The binder covered a mostly helical surface of an HPt domain-containing protein from Emticicia, where aromatic side chains lay beside a stretch of small residues, with charged groups around the edges. The effects reported here, structures and outcomes alike, are plausible predictions from a model and have not been tested by experiment.

The target sequence, which may be one domain of the protein, was: MFETHQFNTILDKEFLLENYDTLEYLLEVFGDFLALMPEEVEEIKAAQAENDKDKVVRKIHAISSAVGFVGGIDLSDRMKKFEVKAKNDPDFDIANEESQAIVNEIDAFIGIIQQEYNQLS

The starting design, a minibinder of 63 residues, was: SRKSEPMFNNAVRQVRSMGYPDPENAEAYEELLEAAIDAYRDVPGLTDKEFEEFVEYAKEKLQ

The binder's first helix lay against target F15, N19, Y20, G68 and F69 and reached D77 and K80. Its second helix met target H61 and S65, and the following loop rested on target M37 and E40. Each variant was made from, and compared with, the best design so far, called the parent. Mutations always refer to the binder.

A39L enlarged an alanine in the second helix that rested against target H61. Predicted affinity fell, and the binder could no longer be placed reliably on the target. The space there may suit a methyl group better than a branched side chain. The parent was kept.

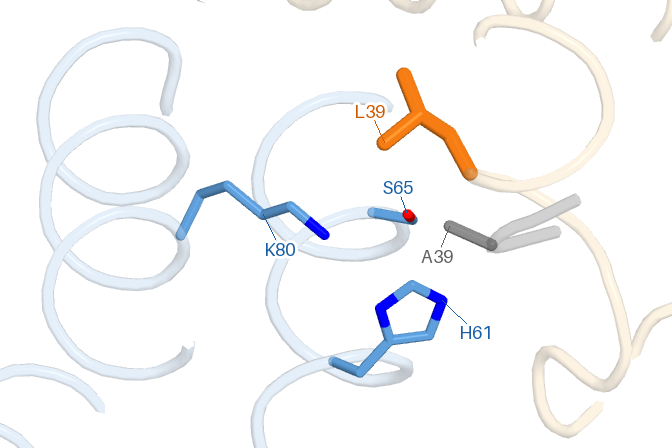
A39L near target H61, S65 and K80, with the old side chain gray, the new one orange and target residues blue. Here and below, any dashes link polar atoms that lie close in one sampled model; the text counts only contacts that most of the models share.

R2V replaced an arginine in the N-terminal loop that lay against target Y25, hydrogen-bonded to it through its own backbone, and formed a salt bridge with target E28. The variant ranked lower and was dropped. Its binding mode was uncertain, but valine has neither the charge nor the reach to maintain that salt bridge.

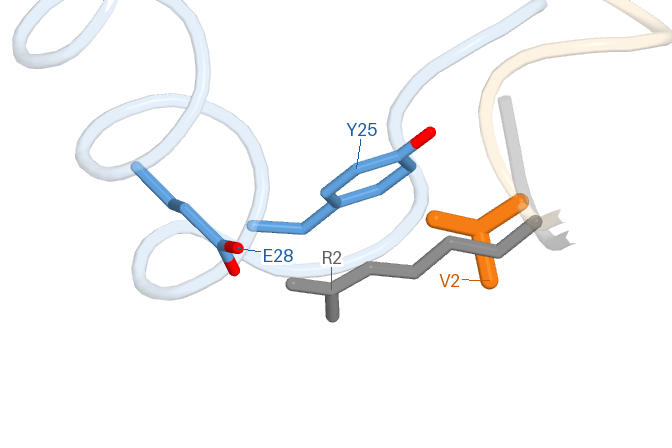
R2V beside target Y25 and E28.

A39L/E60R combined the leucine facing target H61 with a charge reversal in the third helix, where E60 had no lasting target contact. The pair ranked worse than the parent and had no dependable placement. Leucine alone had behaved similarly, so the arginine apparently offered no rescue.

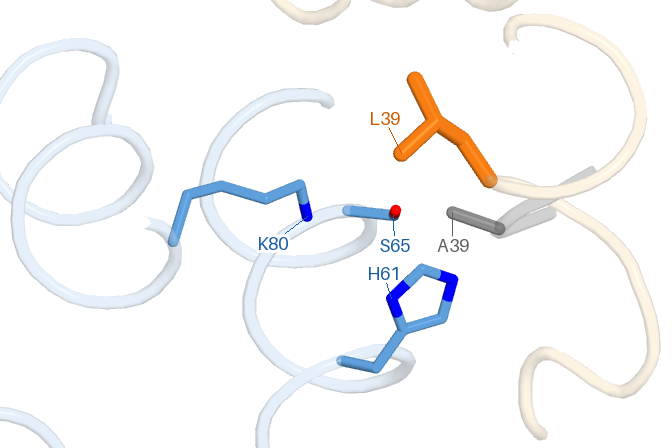
A39L with target H61, S65 and K80.

E34D shortened a second-helix glutamate that did not consistently touch the target. Predicted affinity was essentially unchanged, and the parent stayed. The aspartate also remained off the interface, although binder Y40 gained a hydrogen bond to the backbone of target S65. Keeping the charge probably made this a mild change.

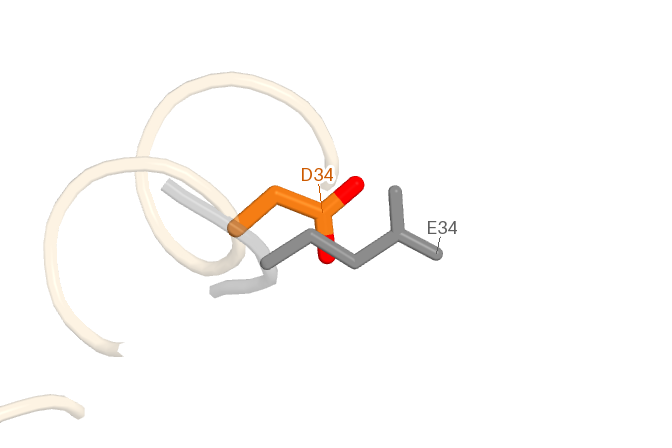
E34D, with no target residue near enough to draw.

R2L/A35N exchanged the arginine that engaged target Y25 and E28 for leucine, and a noncontacting second-helix alanine for asparagine. These mutations were expected to reduce affinity and were not kept. No clear bound arrangement emerged. As with valine, a hydrophobic residue may have been a poor substitute for arginine, though asparagine could also have weakened the helix.

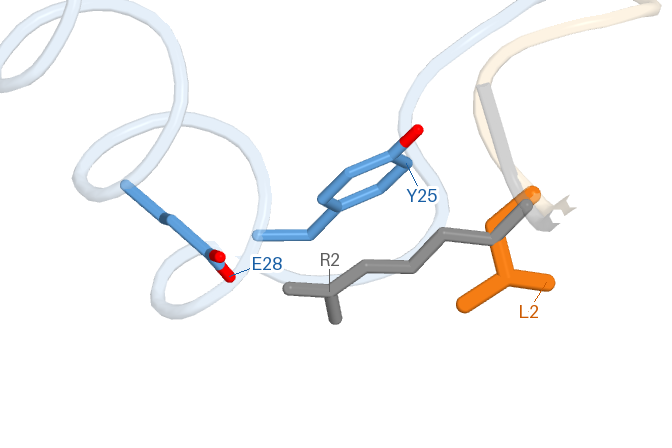
R2L next to target Y25 and E28.

N9Y/G45V altered a first-helix asparagine that both touched and hydrogen-bonded to target N19, along with a loop glycine that grazed target L36. Predicted affinity fell sharply, and the binder's position became uncertain. Tyrosine may have been too large for the polar contact, or valine too restrictive for the loop. Neither was retained.

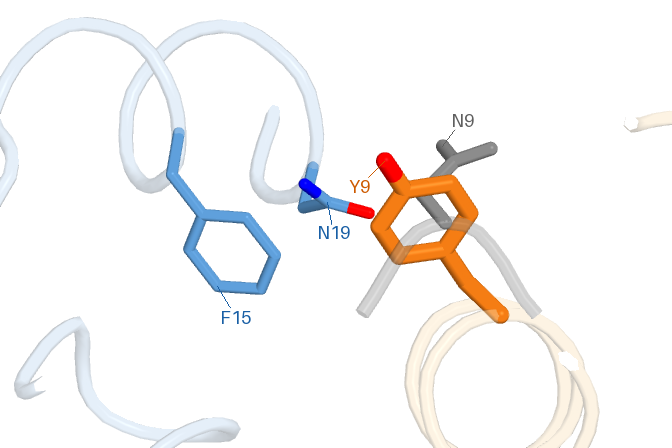
N9Y near target F15 and N19.

L32F put an aromatic ring in the second helix, replacing a leucine with no persistent target contact. The modelled interface improved, and this variant became the parent. F32 did not engage the target either, but binder M18 now packed against target K80, and the backbones of binder D38 and A39 hydrogen-bonded to target H61 and S65, respectively. Binder N9 lost its packing against target N19. The ring may have adjusted how the binder's helices sat together, and thus how they met the target.

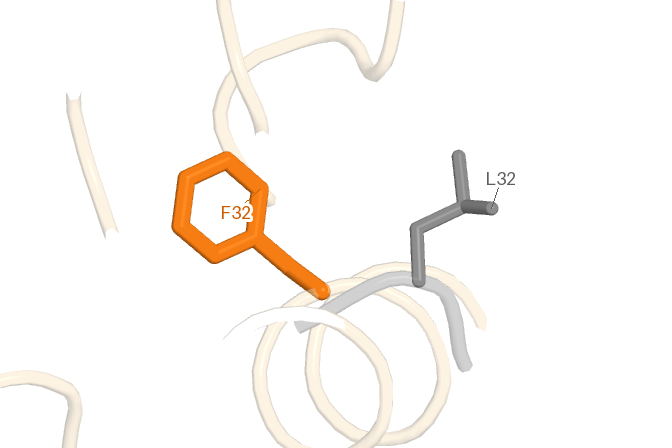
L32F, with the old binder laid onto the new pose and no target residue close enough to draw.

S17A/A36L removed a first-helix hydroxyl that hydrogen-bonded to target D77 and enlarged a second-helix alanine outside the interface. The ranking hardly moved, so the L32F parent remained. A17 only brushed target D77, L36 found no stable partner on the target, and binder Y40 lost its packing against target F69. The serine's bond seemed dispensable, unless the leucine compensated for it.

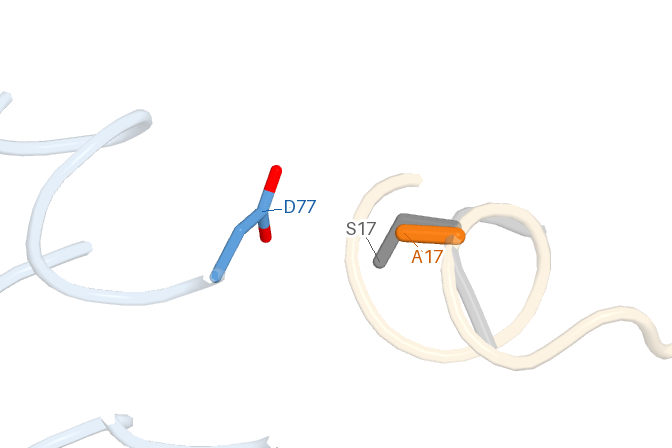
S17A opposite target D77.

P6D placed a carboxylate where a first-helix proline had nestled against target N19, Y20 and F69. The variant ranked far lower and was discarded. No reliable complex was predicted. A likely reason is that aspartate pays heavily for shedding water beside aromatic rings, whereas proline offers them a compact nonpolar surface.

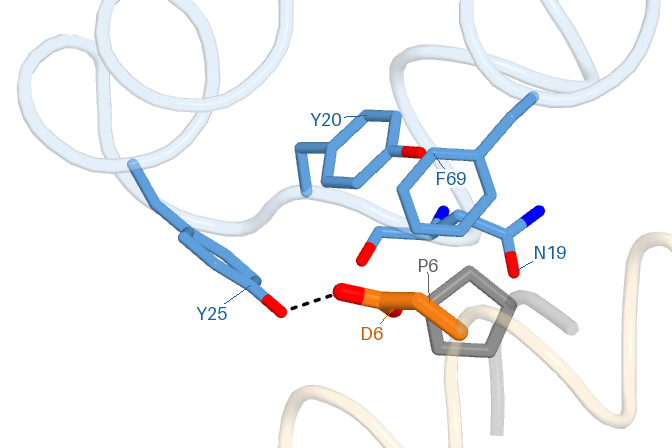
P6D among target N19, Y20, Y25 and F69.

E34D/E52D shortened glutamates in the second and third helices, neither in regular contact with the target. Predicted affinity held level, leaving the parent in place. Both aspartates stayed clear of the interface, and preserving their charge probably left the binding face much as it was.

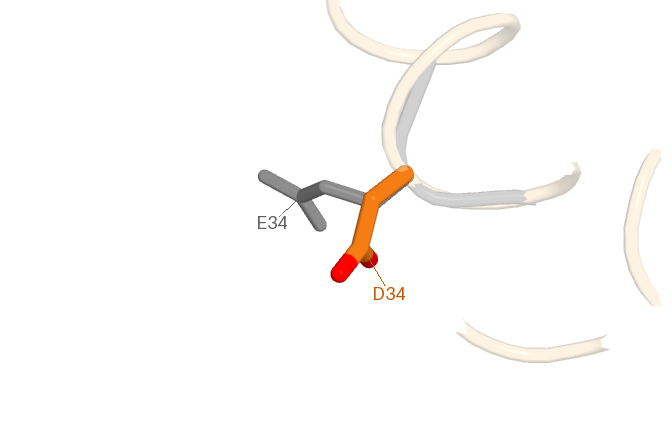
E34D, with no target residue within drawing range.

S17R/R41S replaced the serine bonded to target D77 and a loop arginine that lightly touched target H61. The pair ranked worse and was set aside, even though R17 packed against target D77 and formed a salt bridge with it. S41 still only skimmed target H61. The contacts did not explain the decline, a reminder that a new salt bridge need not bring a net gain.

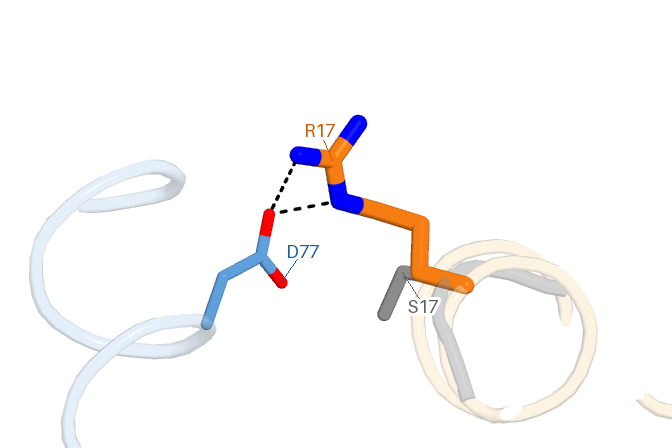
S17R beside target D77.

Y40F removed the hydroxyl from a second-helix tyrosine that lay against target S65 and F69 and hydrogen-bonded to the S65 backbone. The modelled interface deteriorated, so tyrosine stayed. F40 kept the packing but lost the bond. Elsewhere, binder N10 gained a hydrogen bond to the backbone of target G68, while binder Q14 switched its bond from target S76 to S65 and replaced binder M18 against target K80. The hydroxyl probably helped set the binder's position.

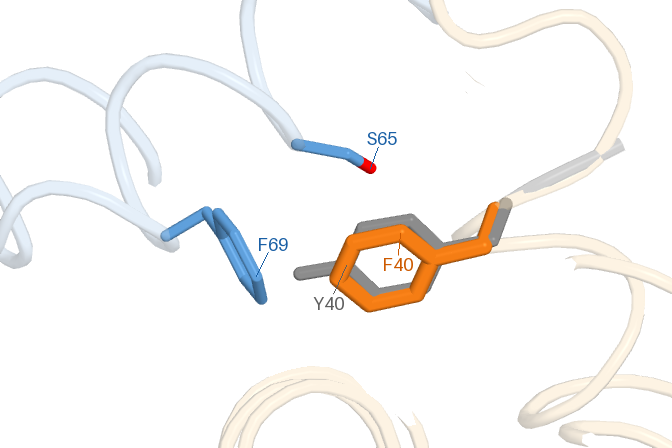
Y40F against target S65 and F69.

E34D/F51L paired the shorter acid in the second helix with a smaller hydrophobic residue in the third, at positions without steady target contacts. Predicted affinity rose substantially, and both mutations joined L32F in the new parent. Neither new residue engaged the target, and binder Y40 lost its packing against target F69, so the contacts did not account for the gain. E34D had appeared neutral before, which suggests internal repacking around L51, but F51L was never tested alone.

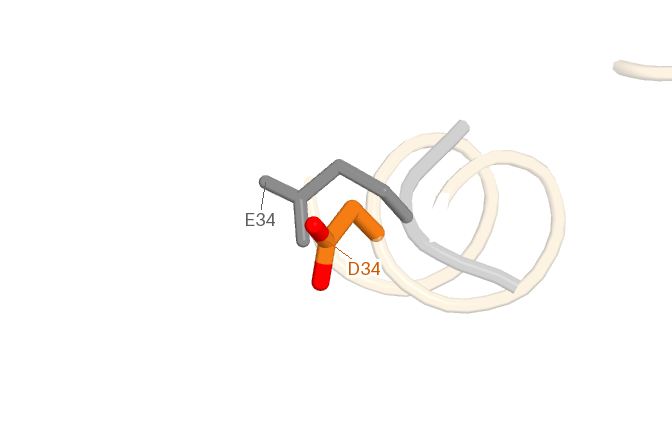
E34D, with no target residue close enough to appear.

N9L/N10Y changed neighboring asparagines in the first helix. N9 had hydrogen-bonded to target N19, while N10 had sat against target F15 and G68 and bonded to the backbone of target S65. The variant ranked far worse and was dropped. Yet L9 touched target E18 and N19, and Y10 packed against target F15, S65, G68 and I73, with hydrogen bonds to target S76 and the S64 backbone. These contacts may have been poor compensation for the fit of the small amides.

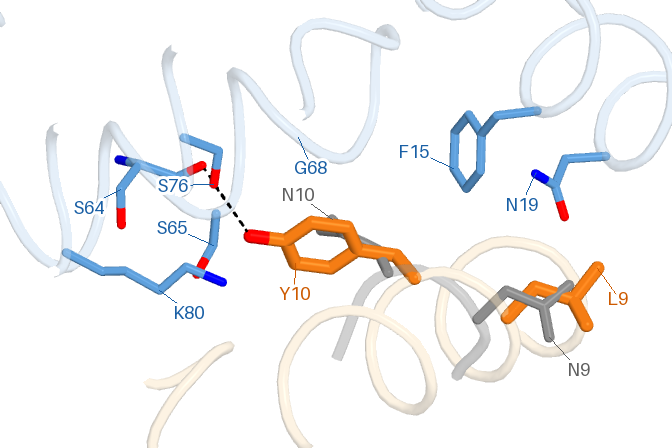
N10Y and N9L with target F15, N19, S64, S65, G68, S76 and K80.

P6Y/V43Y introduced tyrosines for the proline lying against target N19, Y20 and F69 and a loop valine resting on target A62. Predicted affinity fell steeply, and the parent stood. Y6 met target Y20 and Y25, and Y43 met target S65 and A66. Among other shifts, binder R2 lost its backbone bond to target Y25, and binder K3 and N10 left target F69 and G68, respectively. Either ring, or both, may have displaced the binder.

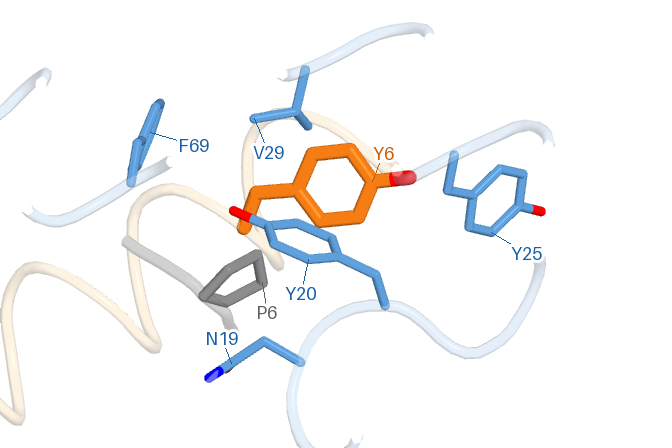
P6Y amid target N19, Y20, Y25, V29 and F69.

S17R, now alone, again replaced the serine hydrogen-bonded to target D77. It ranked about level with the parent and was not adopted. The arginine lay against target D77, this time without a salt bridge. Position 17 thus seemed tolerant, hinting that R41S contributed to the earlier decline, although the parents differed.

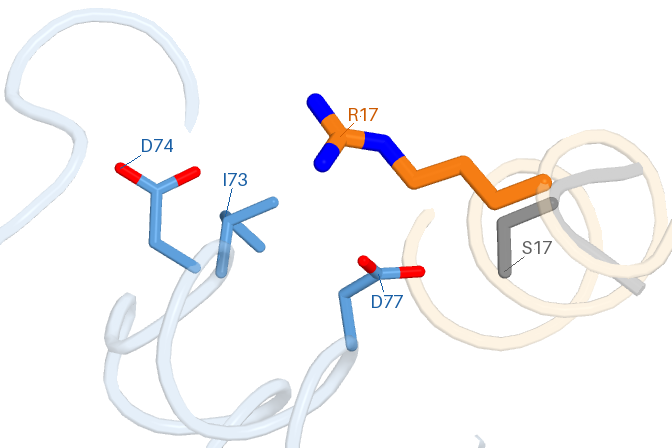
S17R near target I73, D74 and D77.

R2K/A39L changed the arginine that still engaged target Y25 and now formed a salt bridge with target D21, plus the alanine whose backbone bonded to target S65. The combination was expected to reduce affinity greatly and was rejected. Its bound arrangement was unresolved. A39L had been unfavorable alone, so whether lysine could stand in for arginine remained open.

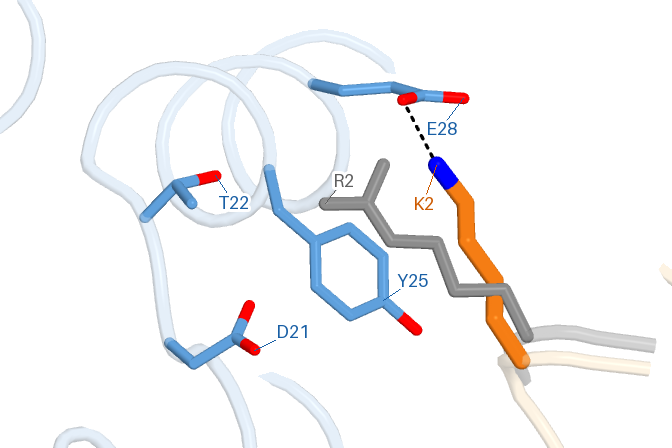
R2K with target D21, T22, Y25 and E28.

R13S/D42L removed a first-helix arginine packed against target I73 and a loop aspartate in glancing contact with target R58 and A62. The modelled interface deteriorated markedly, and the parent was retained. S13 barely reached target I73 and D77, while L42 settled on target A62 and binder M18 gained contact with target K81. Losing the arginine's long side chain may have mattered, as may losing a polar residue from the loop.

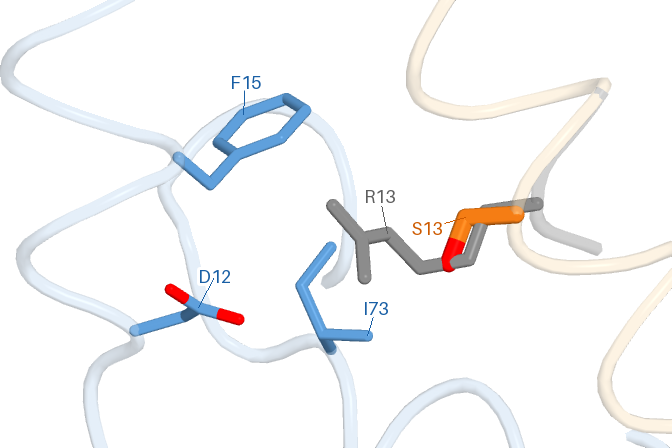
R13S near target D12, F15 and I73.

P6G/N10E stripped away the ring that met target N19, Y20 and F69 and replaced the amide that contacted target F15, G68 and the S65 backbone. The variant ranked far lower, had no trustworthy placement and was not kept. Glycine probably sacrificed packing and rigidity, while glutamate could not donate a side-chain hydrogen bond as asparagine can. Their effects could not be separated.

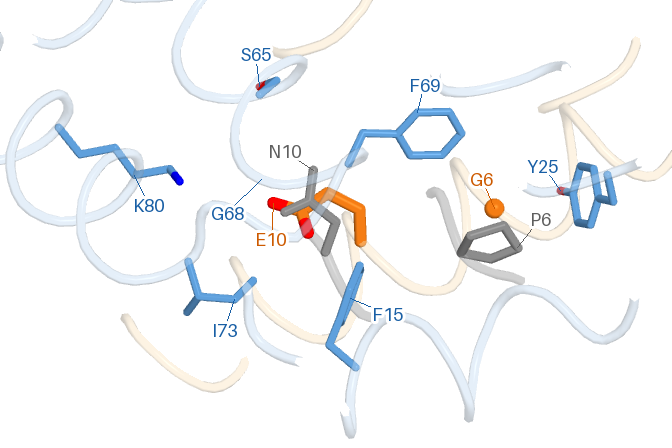
N10E and P6G with target F15, Y25, S65, G68, F69, I73 and K80.

The best design overall carried L32F/E34D/F51L and ranked far higher than the start, with a confidently modelled interface. Its sequence was: SRKSEPMFNNAVRQVRSMGYPDPENAEAYEEFLDAAIDAYRDVPGLTDKELEEFVEYAKEKLQ

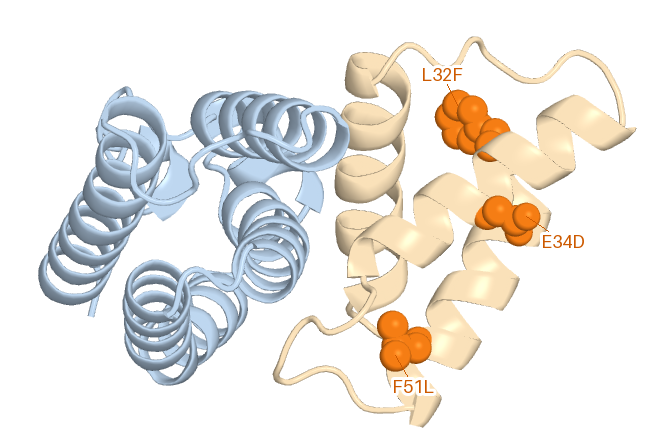
The whole final complex, with the target pale blue, the binder pale orange and the side chains of L32F/E34D/F51L as orange spheres.

For this target, the predictions favored a compact nonpolar residue at binder position 6, with proline fitting against target Y20 and F69, and an arginine at position 2 that could reach both target Y25 and a nearby acid. They favored keeping the small amides at positions 9 and 10 for target N19 and the S65 backbone, though that evidence came from paired mutations. Beside target H61 and S65, they preferred alanine at binder position 39 and tyrosine at 40. Binder R13 on target I73 and V43 on target A62 also appeared worth preserving, whereas position 17 was more permissive.

The predictions argued against an acid at position 6, leucine at 39, removal of the hydroxyl at 40 and, less certainly, large aromatics in place of the small contact residues. The predicted gains came from positions that made no steady contact with the target, which suggests preserving the binding face and tuning the helices that support it.